Nanobody variants against an IclR-type helix-turn-helix protein

One glutamate on a target helix stood out in the starting model, where a phenylalanine, an arginine and a tyrosine from two nanobody loops converged on it. The target was an HTH iclR-type domain-containing protein from Alphaproteobacteria, and the site was a mostly helical surface mixing acidic and hydrophobic side chains. Every structure and outcome here came from computational prediction, with no assay behind it.

The target sequence: MRDILRSVLLSTARSGRTLTYAELAKQLALQPPHTIHRAGLLLEDLMRDQEAKAEPQLASFVVSRARAGLPTPGFFMLMRELGLYDGPDMGTEARELVEDERARCAQWI

The starting nanobody: EVQLVESGGGLVQPGGSLTLSCAASGFTVSRYTMAWYRQAPGKKRELVAGIFNKGRTNYMDSVKGRFTISRDNAKNSVYLQMNSLRAEDTAVYYCARLYYDIFGPQLEVASWGQGTLVTVSS

Backbone model:
Amino acid sequence: MRDILRSVLLSTARSGRTLTYAELAKQLALQPPHTIHRAGLLLEDLMRDQEAKAEPQLASFVVSRARAGLPTPGFFMLMRELGLYDGPDMGTEARELVEDERARCAQWI
Amino acid sequence: EVQLVESGGGLVQPGGSLTLSCAASGFTVSRYTMAWYRQAPGKKRELVAGIFNKGRTNYMDSVKGRFTISRDNAKNSVYLQMNSLRAEDTAVYYCARLYYDIFGPQLEVASWGQGTLVTVSS
């Protein structure tokens, strides 16, 4: 599952597009119930692994349409806990964080 | 697979001390937020202490100064040192691995241990 998640997000990053959490759950072939929640847990595992390896965050490419294309509050909470961000989970600063992180991923790939 | 196995519970007199241990397998404890919860009979399970992946700790008010959460990364284990125990500390104590809820900015338990009983007799 970790290898598939990484592959999906690398492909997404190379395309310059984003995925919703629901689309990610579908591409991971997660079976009901709670597929979006379970995709979120897998993303958190990846985020913690990437921070430990000093890699940029592929999870920045996974977004919520209800948040106007930003990641969920949980993404920003974890980024703050990991010491990678200290701002709010909405607005200009949040969008800049996400765009900068996606740019770092594009350079890192 | 993720496993959390608590040990160290038992019967102790008021004012006594116990050390609870949580041996983890299937993940690296230093990469996660880990916590101890407790549940007294007839009560809701409540957060007692947490340790974040970078080492910051947090405690419920009633245990501050008496309980200390710590971890040993070489043993992949988390500990709760409980001093100055009181009757109200009687509960089953659970080790937990925490994740963030993707829909809200709050931690939730992804994995529980089986629990270890602490009884503080009057």

Numbering runs sequentially along each chain, without an antibody scheme, which makes that glutamate E81. Each mutant was built on and compared with the best design so far, called the reference.

R31I/A110R probably improved binding, by a large predicted margin, and became the reference. In CDR1, I31 gave up the arginine's salt bridge to target D49 and its contact with A52, but packed on target R48 and kept the backbone hydrogen bond there. In CDR3, where A110 had made no steady contact, R110 lay against target L41 and paired with D45. Binder Y99 meanwhile shifted from target E44 and D45 toward H37. The new charge pair is an attractive explanation, though neither mutation was tested alone.

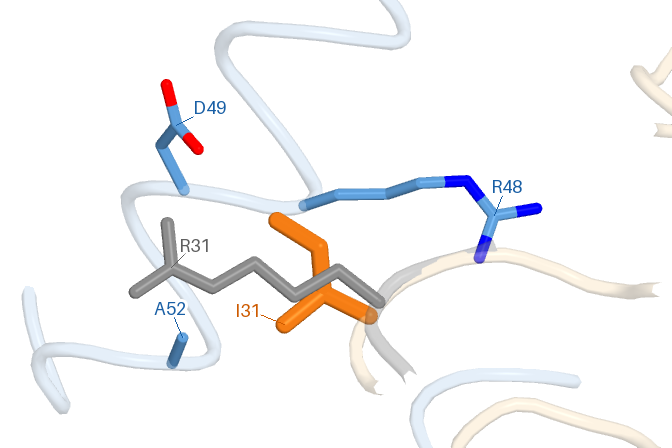
R31I beside target R48, D49 and A52, with the old side chain gray, the new one orange and target residues blue. These views use one predicted model apiece and draw its polar contacts as dashes; some don't hold up in repeat predictions, and the text doesn't count them.

Judged against the reference, Y32F conferred greatly diminished predicted binding. This CDR1 tyrosine had packed on target R48 and hydrogen bonded to D45, and the mutant could not be placed with confidence. Phenylalanine lacks only the hydroxyl, which suggested that the bond to D45 mattered.

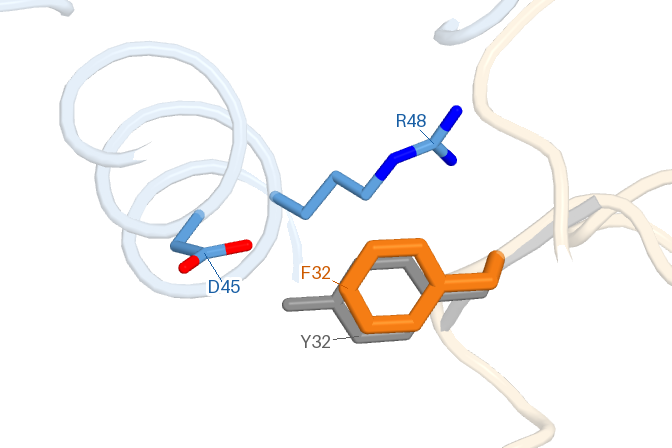
Y32F laid onto the earlier design's pose, with target D45 and R48.

F52N here lowered predicted binding sharply. The CDR2 ring had rested on target E81, which the smaller, polar asparagine hardly reached. Binder T33 gained a hydrogen bond to E81, while binder R56 lost its salt bridge to it. A glutamate has a nonpolar stem as well as a charge, and covering it may have been the ring's contribution.

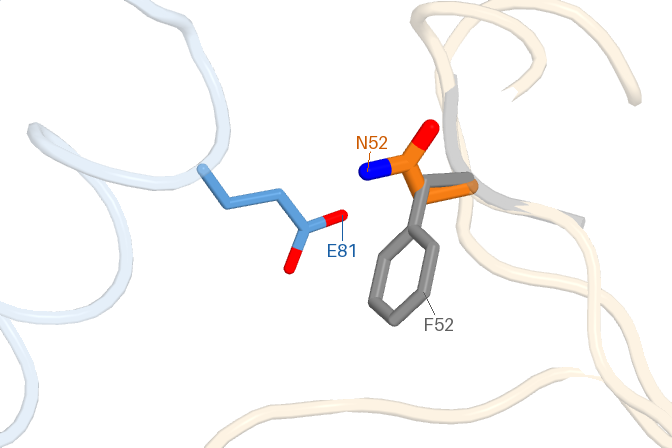
F52N next to target E81.

The K54E/R56F mutant fell far short of the reference in computed binding. These CDR2 residues had formed salt bridges with target E51 and E81, respectively, and no reliable pose emerged without them. Removing two positive charges and adding a negative one presumably suited this acidic patch poorly, but the blame could not be divided.

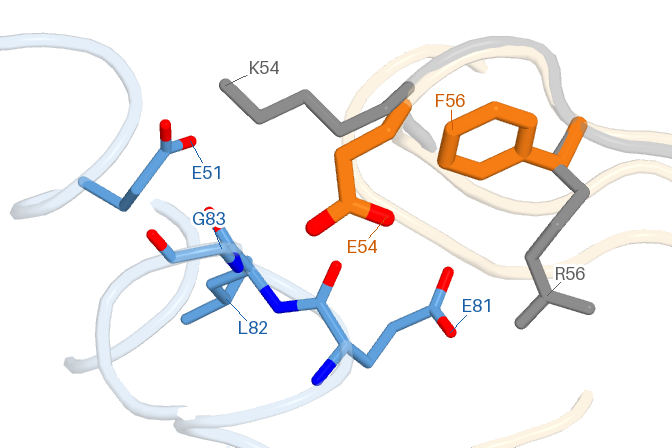
K54E/R56F laid onto the earlier design's pose, near target E51, E81 and L82.

Relative to the reference, I102P did not appreciably alter the modelled association, and it was not kept. In CDR3, I102 had packed on target Y21 and G40, with backbone hydrogen bonds to T72 and G74. Proline packed on Y21 and T72 and retained only the T72 bond, while binder F103 also reached Y21. Binder T33 again replaced R56 as a partner of target E81, so that exchange alone was unlikely to explain the F52N result.

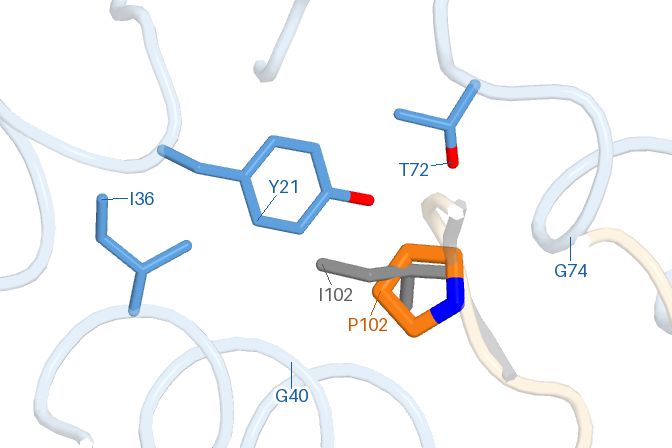
I102P among target Y21, G40, T72 and G74.

On this prediction, Y99R would make binding much weaker. The CDR3 tyrosine had lain against target H37 and L41, and the arginine mutant had no dependable pose. Despite the acidic residues nearby, this spot seemed to prefer a ring to a flexible, charged chain.

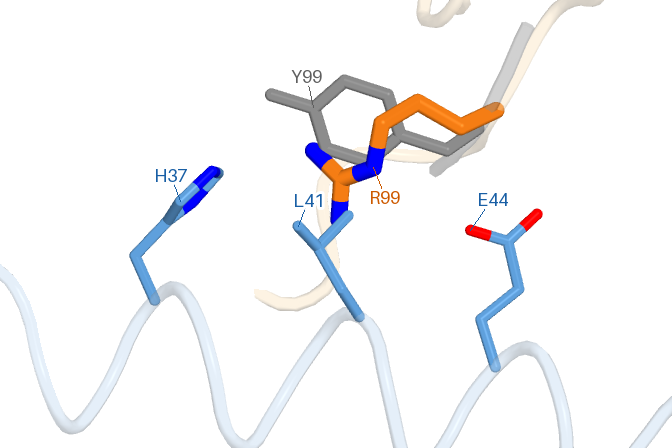
Y99R with target H37, L41 and E44.

N53S probably improved binding, according to the model, and was carried forward. The CDR2 asparagine had only grazed target R48, E51, E81 and L82, whereas serine hydrogen bonded to E81 through both side chain and backbone. Its small size may have let the loop settle closer. Once more binder T33 gained a bond to E81 as the R56 salt bridge went, so that bridge looked dispensable.

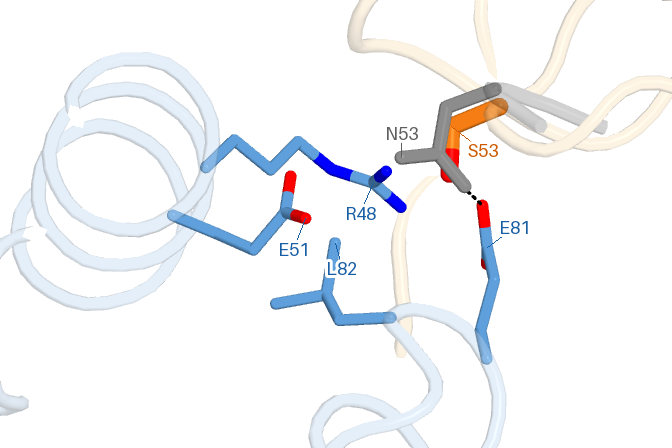
N53S near target R48, E51, E81 and L82.

Against this new reference, Y32V gave diminished predicted binding. Valine still packed on target R48 but could not hydrogen bond to D45. Binder R97 picked up a salt bridge to D45, which may have softened the loss.

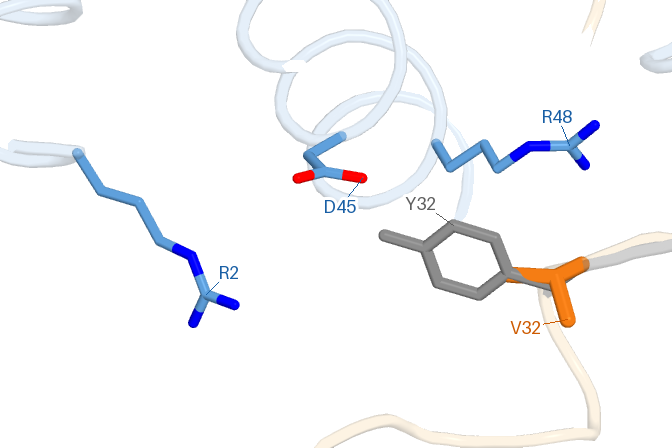
Y32V with target R2, D45 and R48.

Here S53Y/Q106V lowered computed binding. Y53 packed on target E51, E81 and L82 and kept the backbone bond to E81, but the serine's side-chain bond disappeared, as did the packing of binder K54 on L82. In CDR3, Q106 had only brushed target M77, and valine made no lasting contact. The contacts pointed toward position 53, without excluding a cost from Q106V.

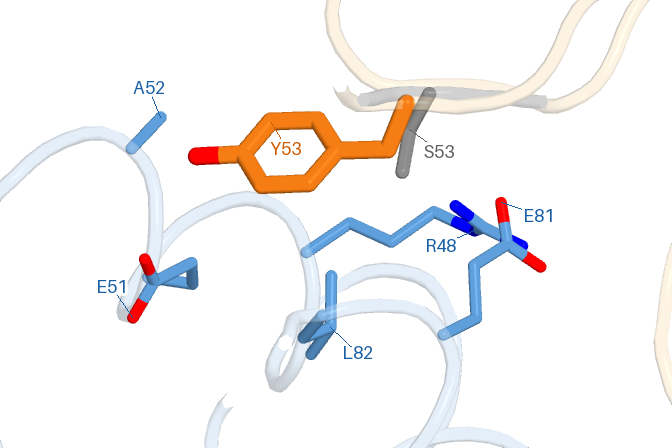
S53Y among target E51, E81 and L82.

In predicted binding, the Y100M mutant underperformed the reference by a wide margin. This CDR3 tyrosine had spread across target M77, L78 and E81 and hydrogen bonded to E81. Methionine kept only the M77 contact and the backbone bond to target E44. Hydrophobicity alone apparently could not stand in for a broad ring with a polar tip.

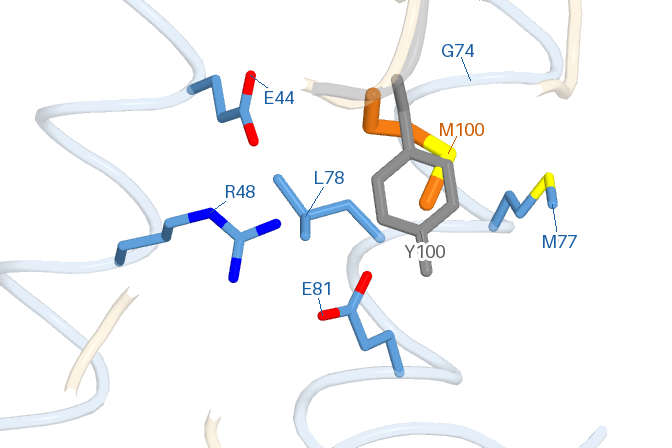
Y100M with target E44, M77, L78 and E81.

Relative to the reference, I102R greatly weakened the modelled association. Isoleucine had fitted against target Y21 and G40, and the mutant could not be docked convincingly. A long, charged side chain was probably hard to accommodate so close to the helix backbone at a glycine.

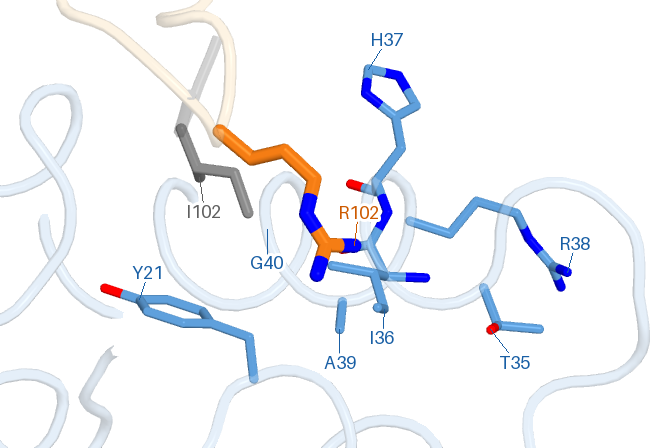
I102R laid onto the earlier design's pose, near target Y21, I36, H37 and G40.

By the same kind of prediction, Y99Q would make binding far weaker. No trustworthy pose remained once the ring that had covered target H37 and L41 was gone. Since neutral glutamine fared as poorly as arginine, lost aromatic packing was a likelier common cause than charge.

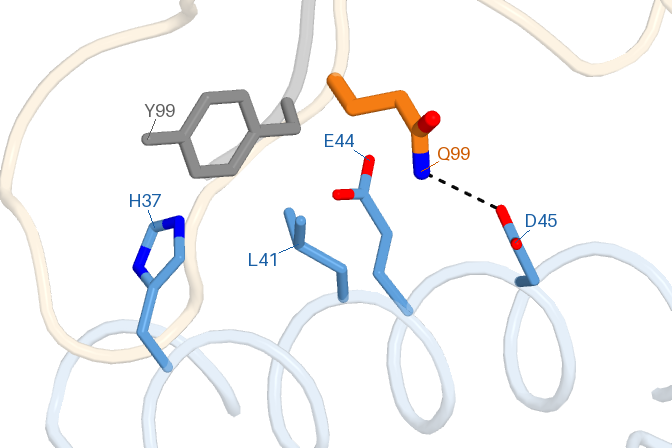
Y99Q beside target H37, L41, E44 and D45.

I31L/Y32F probably impaired binding, and the computed loss was large. L31 kept the backbone bond to target R48 but stopped packing on it, while F32 packed on R48 without bonding to D45. Y32F had been very costly alone in an earlier background, so the leucine's share was uncertain.

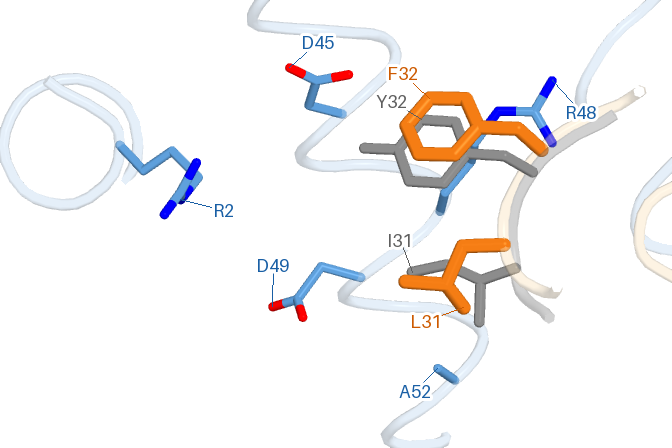
I31L/Y32F with target D45, R48, D49 and A52.

Judged against the reference, Y100T/F103V conferred much poorer predicted binding. T100 kept hydrogen bonds to target E44 and E81 and touched M77, but no longer packed on L78 or E81. Further along CDR3, V103 held on to target I36 and traded T72 for Y21 and H37. Binder I102 gained contacts with target L43, E44 and F75, yet binder S53 lost its bonds to E81 and Y99 left H37. Shrinking both rings seemed to disturb the wider interface, though their effects could not be separated.

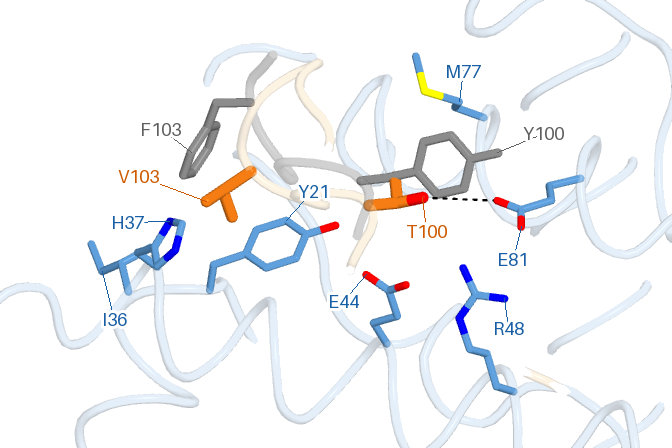
Y100T/F103V among target Y21, I36, H37, E44, M77 and E81.

Here I102V kept predicted binding about steady, and the reference retained isoleucine. Valine preserved the packing on target Y21 and G40 and the backbone bond to T72, and also leaned on T72. Together with the proline and arginine mutants, this suggested a place for compact nonpolar residues of various shapes.

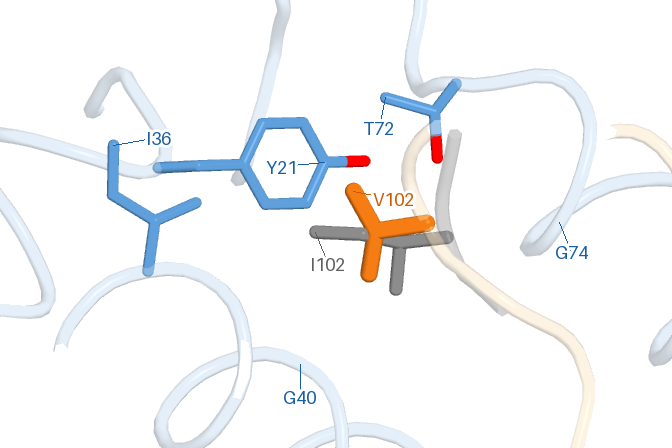
I102V with target Y21, G40 and T72.

The Y32F mutant, now made with S53 present, fell far below the reference in computed binding. This time there was a pose to inspect, in which the ring still packed on target R48 and only the D45 hydrogen bond was missing. That strengthened the case for the hydroxyl.

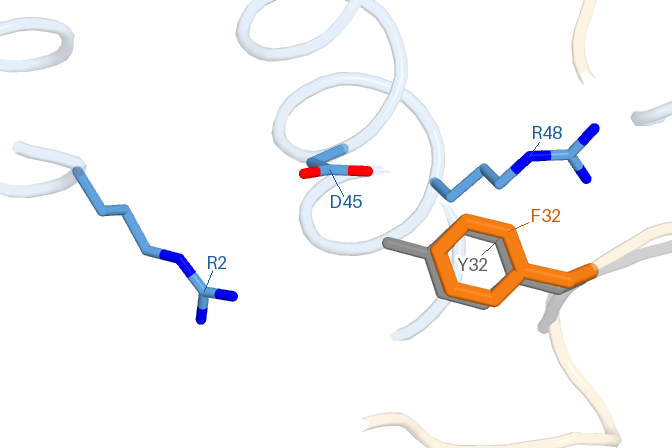
Y32F beside target R2, D45 and R48.

Relative to the reference, P105G greatly strengthened the predicted association, and it was kept. The CDR3 proline had only skimmed target M77, and glycine made similarly faint contact with P73, G74 and M77, so the contacts did not explain the gain. A freer backbone may have let the loop sit with less strain.

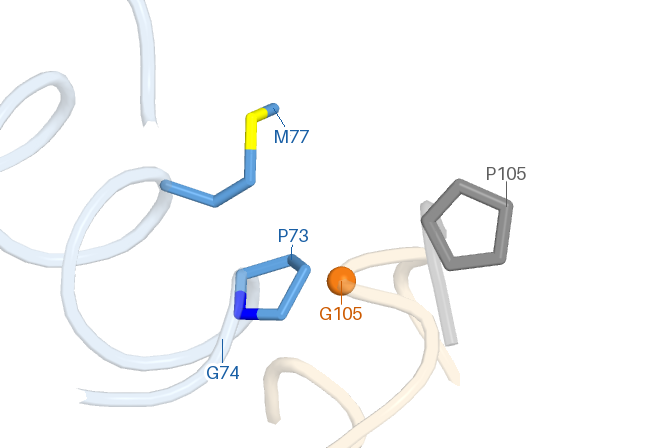
P105G near target P73, G74 and M77.

On this prediction, F52L/K54Y would make binding weaker than that of the updated reference. L52 still packed on target E81 and Y54 on L82, but the lysine's salt bridge to E51 was lost. Both mutants that removed this lysine fared worse, which hinted at a role for its charge, although each carried a second mutation.

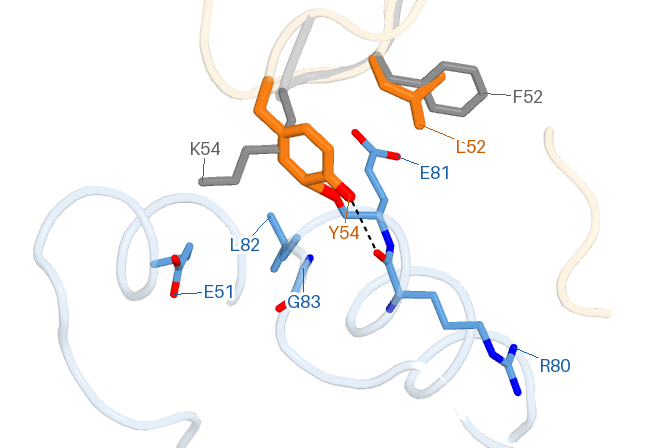
F52L/K54Y with target E51, E81 and L82.

The best design overall carried R31I/N53S/P105G/A110R. It was predicted to bind far better than the start, with a confidently modelled interface.

Its sequence: EVQLVESGGGLVQPGGSLTLSCAASGFTVSIYTMAWYRQAPGKKRELVAGIFSKGRTNYMDSVKGRFTISRDNAKNSVYLQMNSLRAEDTAVYYCARLYYDIFGGQLEVRSWGQGTLVTVSS

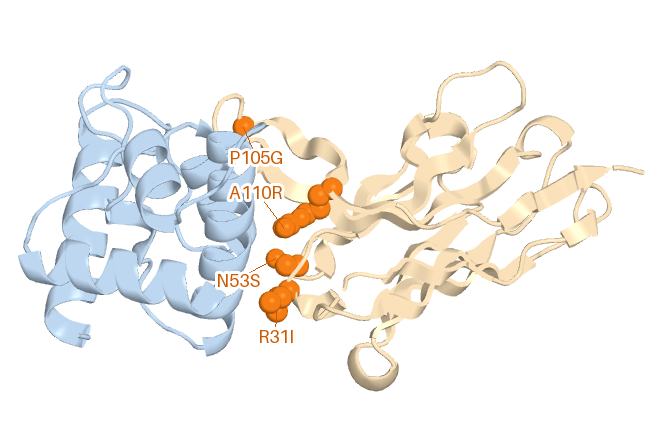
The whole final complex, with the target pale blue, the binder pale orange and the side chains that differ from the start as orange spheres.

Taken together, the predictions favored a binder built around three tyrosines: Y32 with its hydroxyl on target D45, Y99 with its ring over H37 and L41, and Y100 spanning M77, L78 and E81. Around target E81 they also favored nonpolar cover from binder position 52 and a small hydrogen-bonding residue at 53. Positive charges at binder 54 and 110, facing target E51 and D45, and isoleucine at 31 against target R48 belonged to the preferred arrangement, though the evidence came only from paired mutations. In CDR3, the models preferred a compact nonpolar residue at 102 and glycine over proline at 105. They argued against removing the hydroxyl at 32, replacing the rings at 99 or 100 with flexible chains, putting a small polar residue at 52, or placing a long, charged one at 102.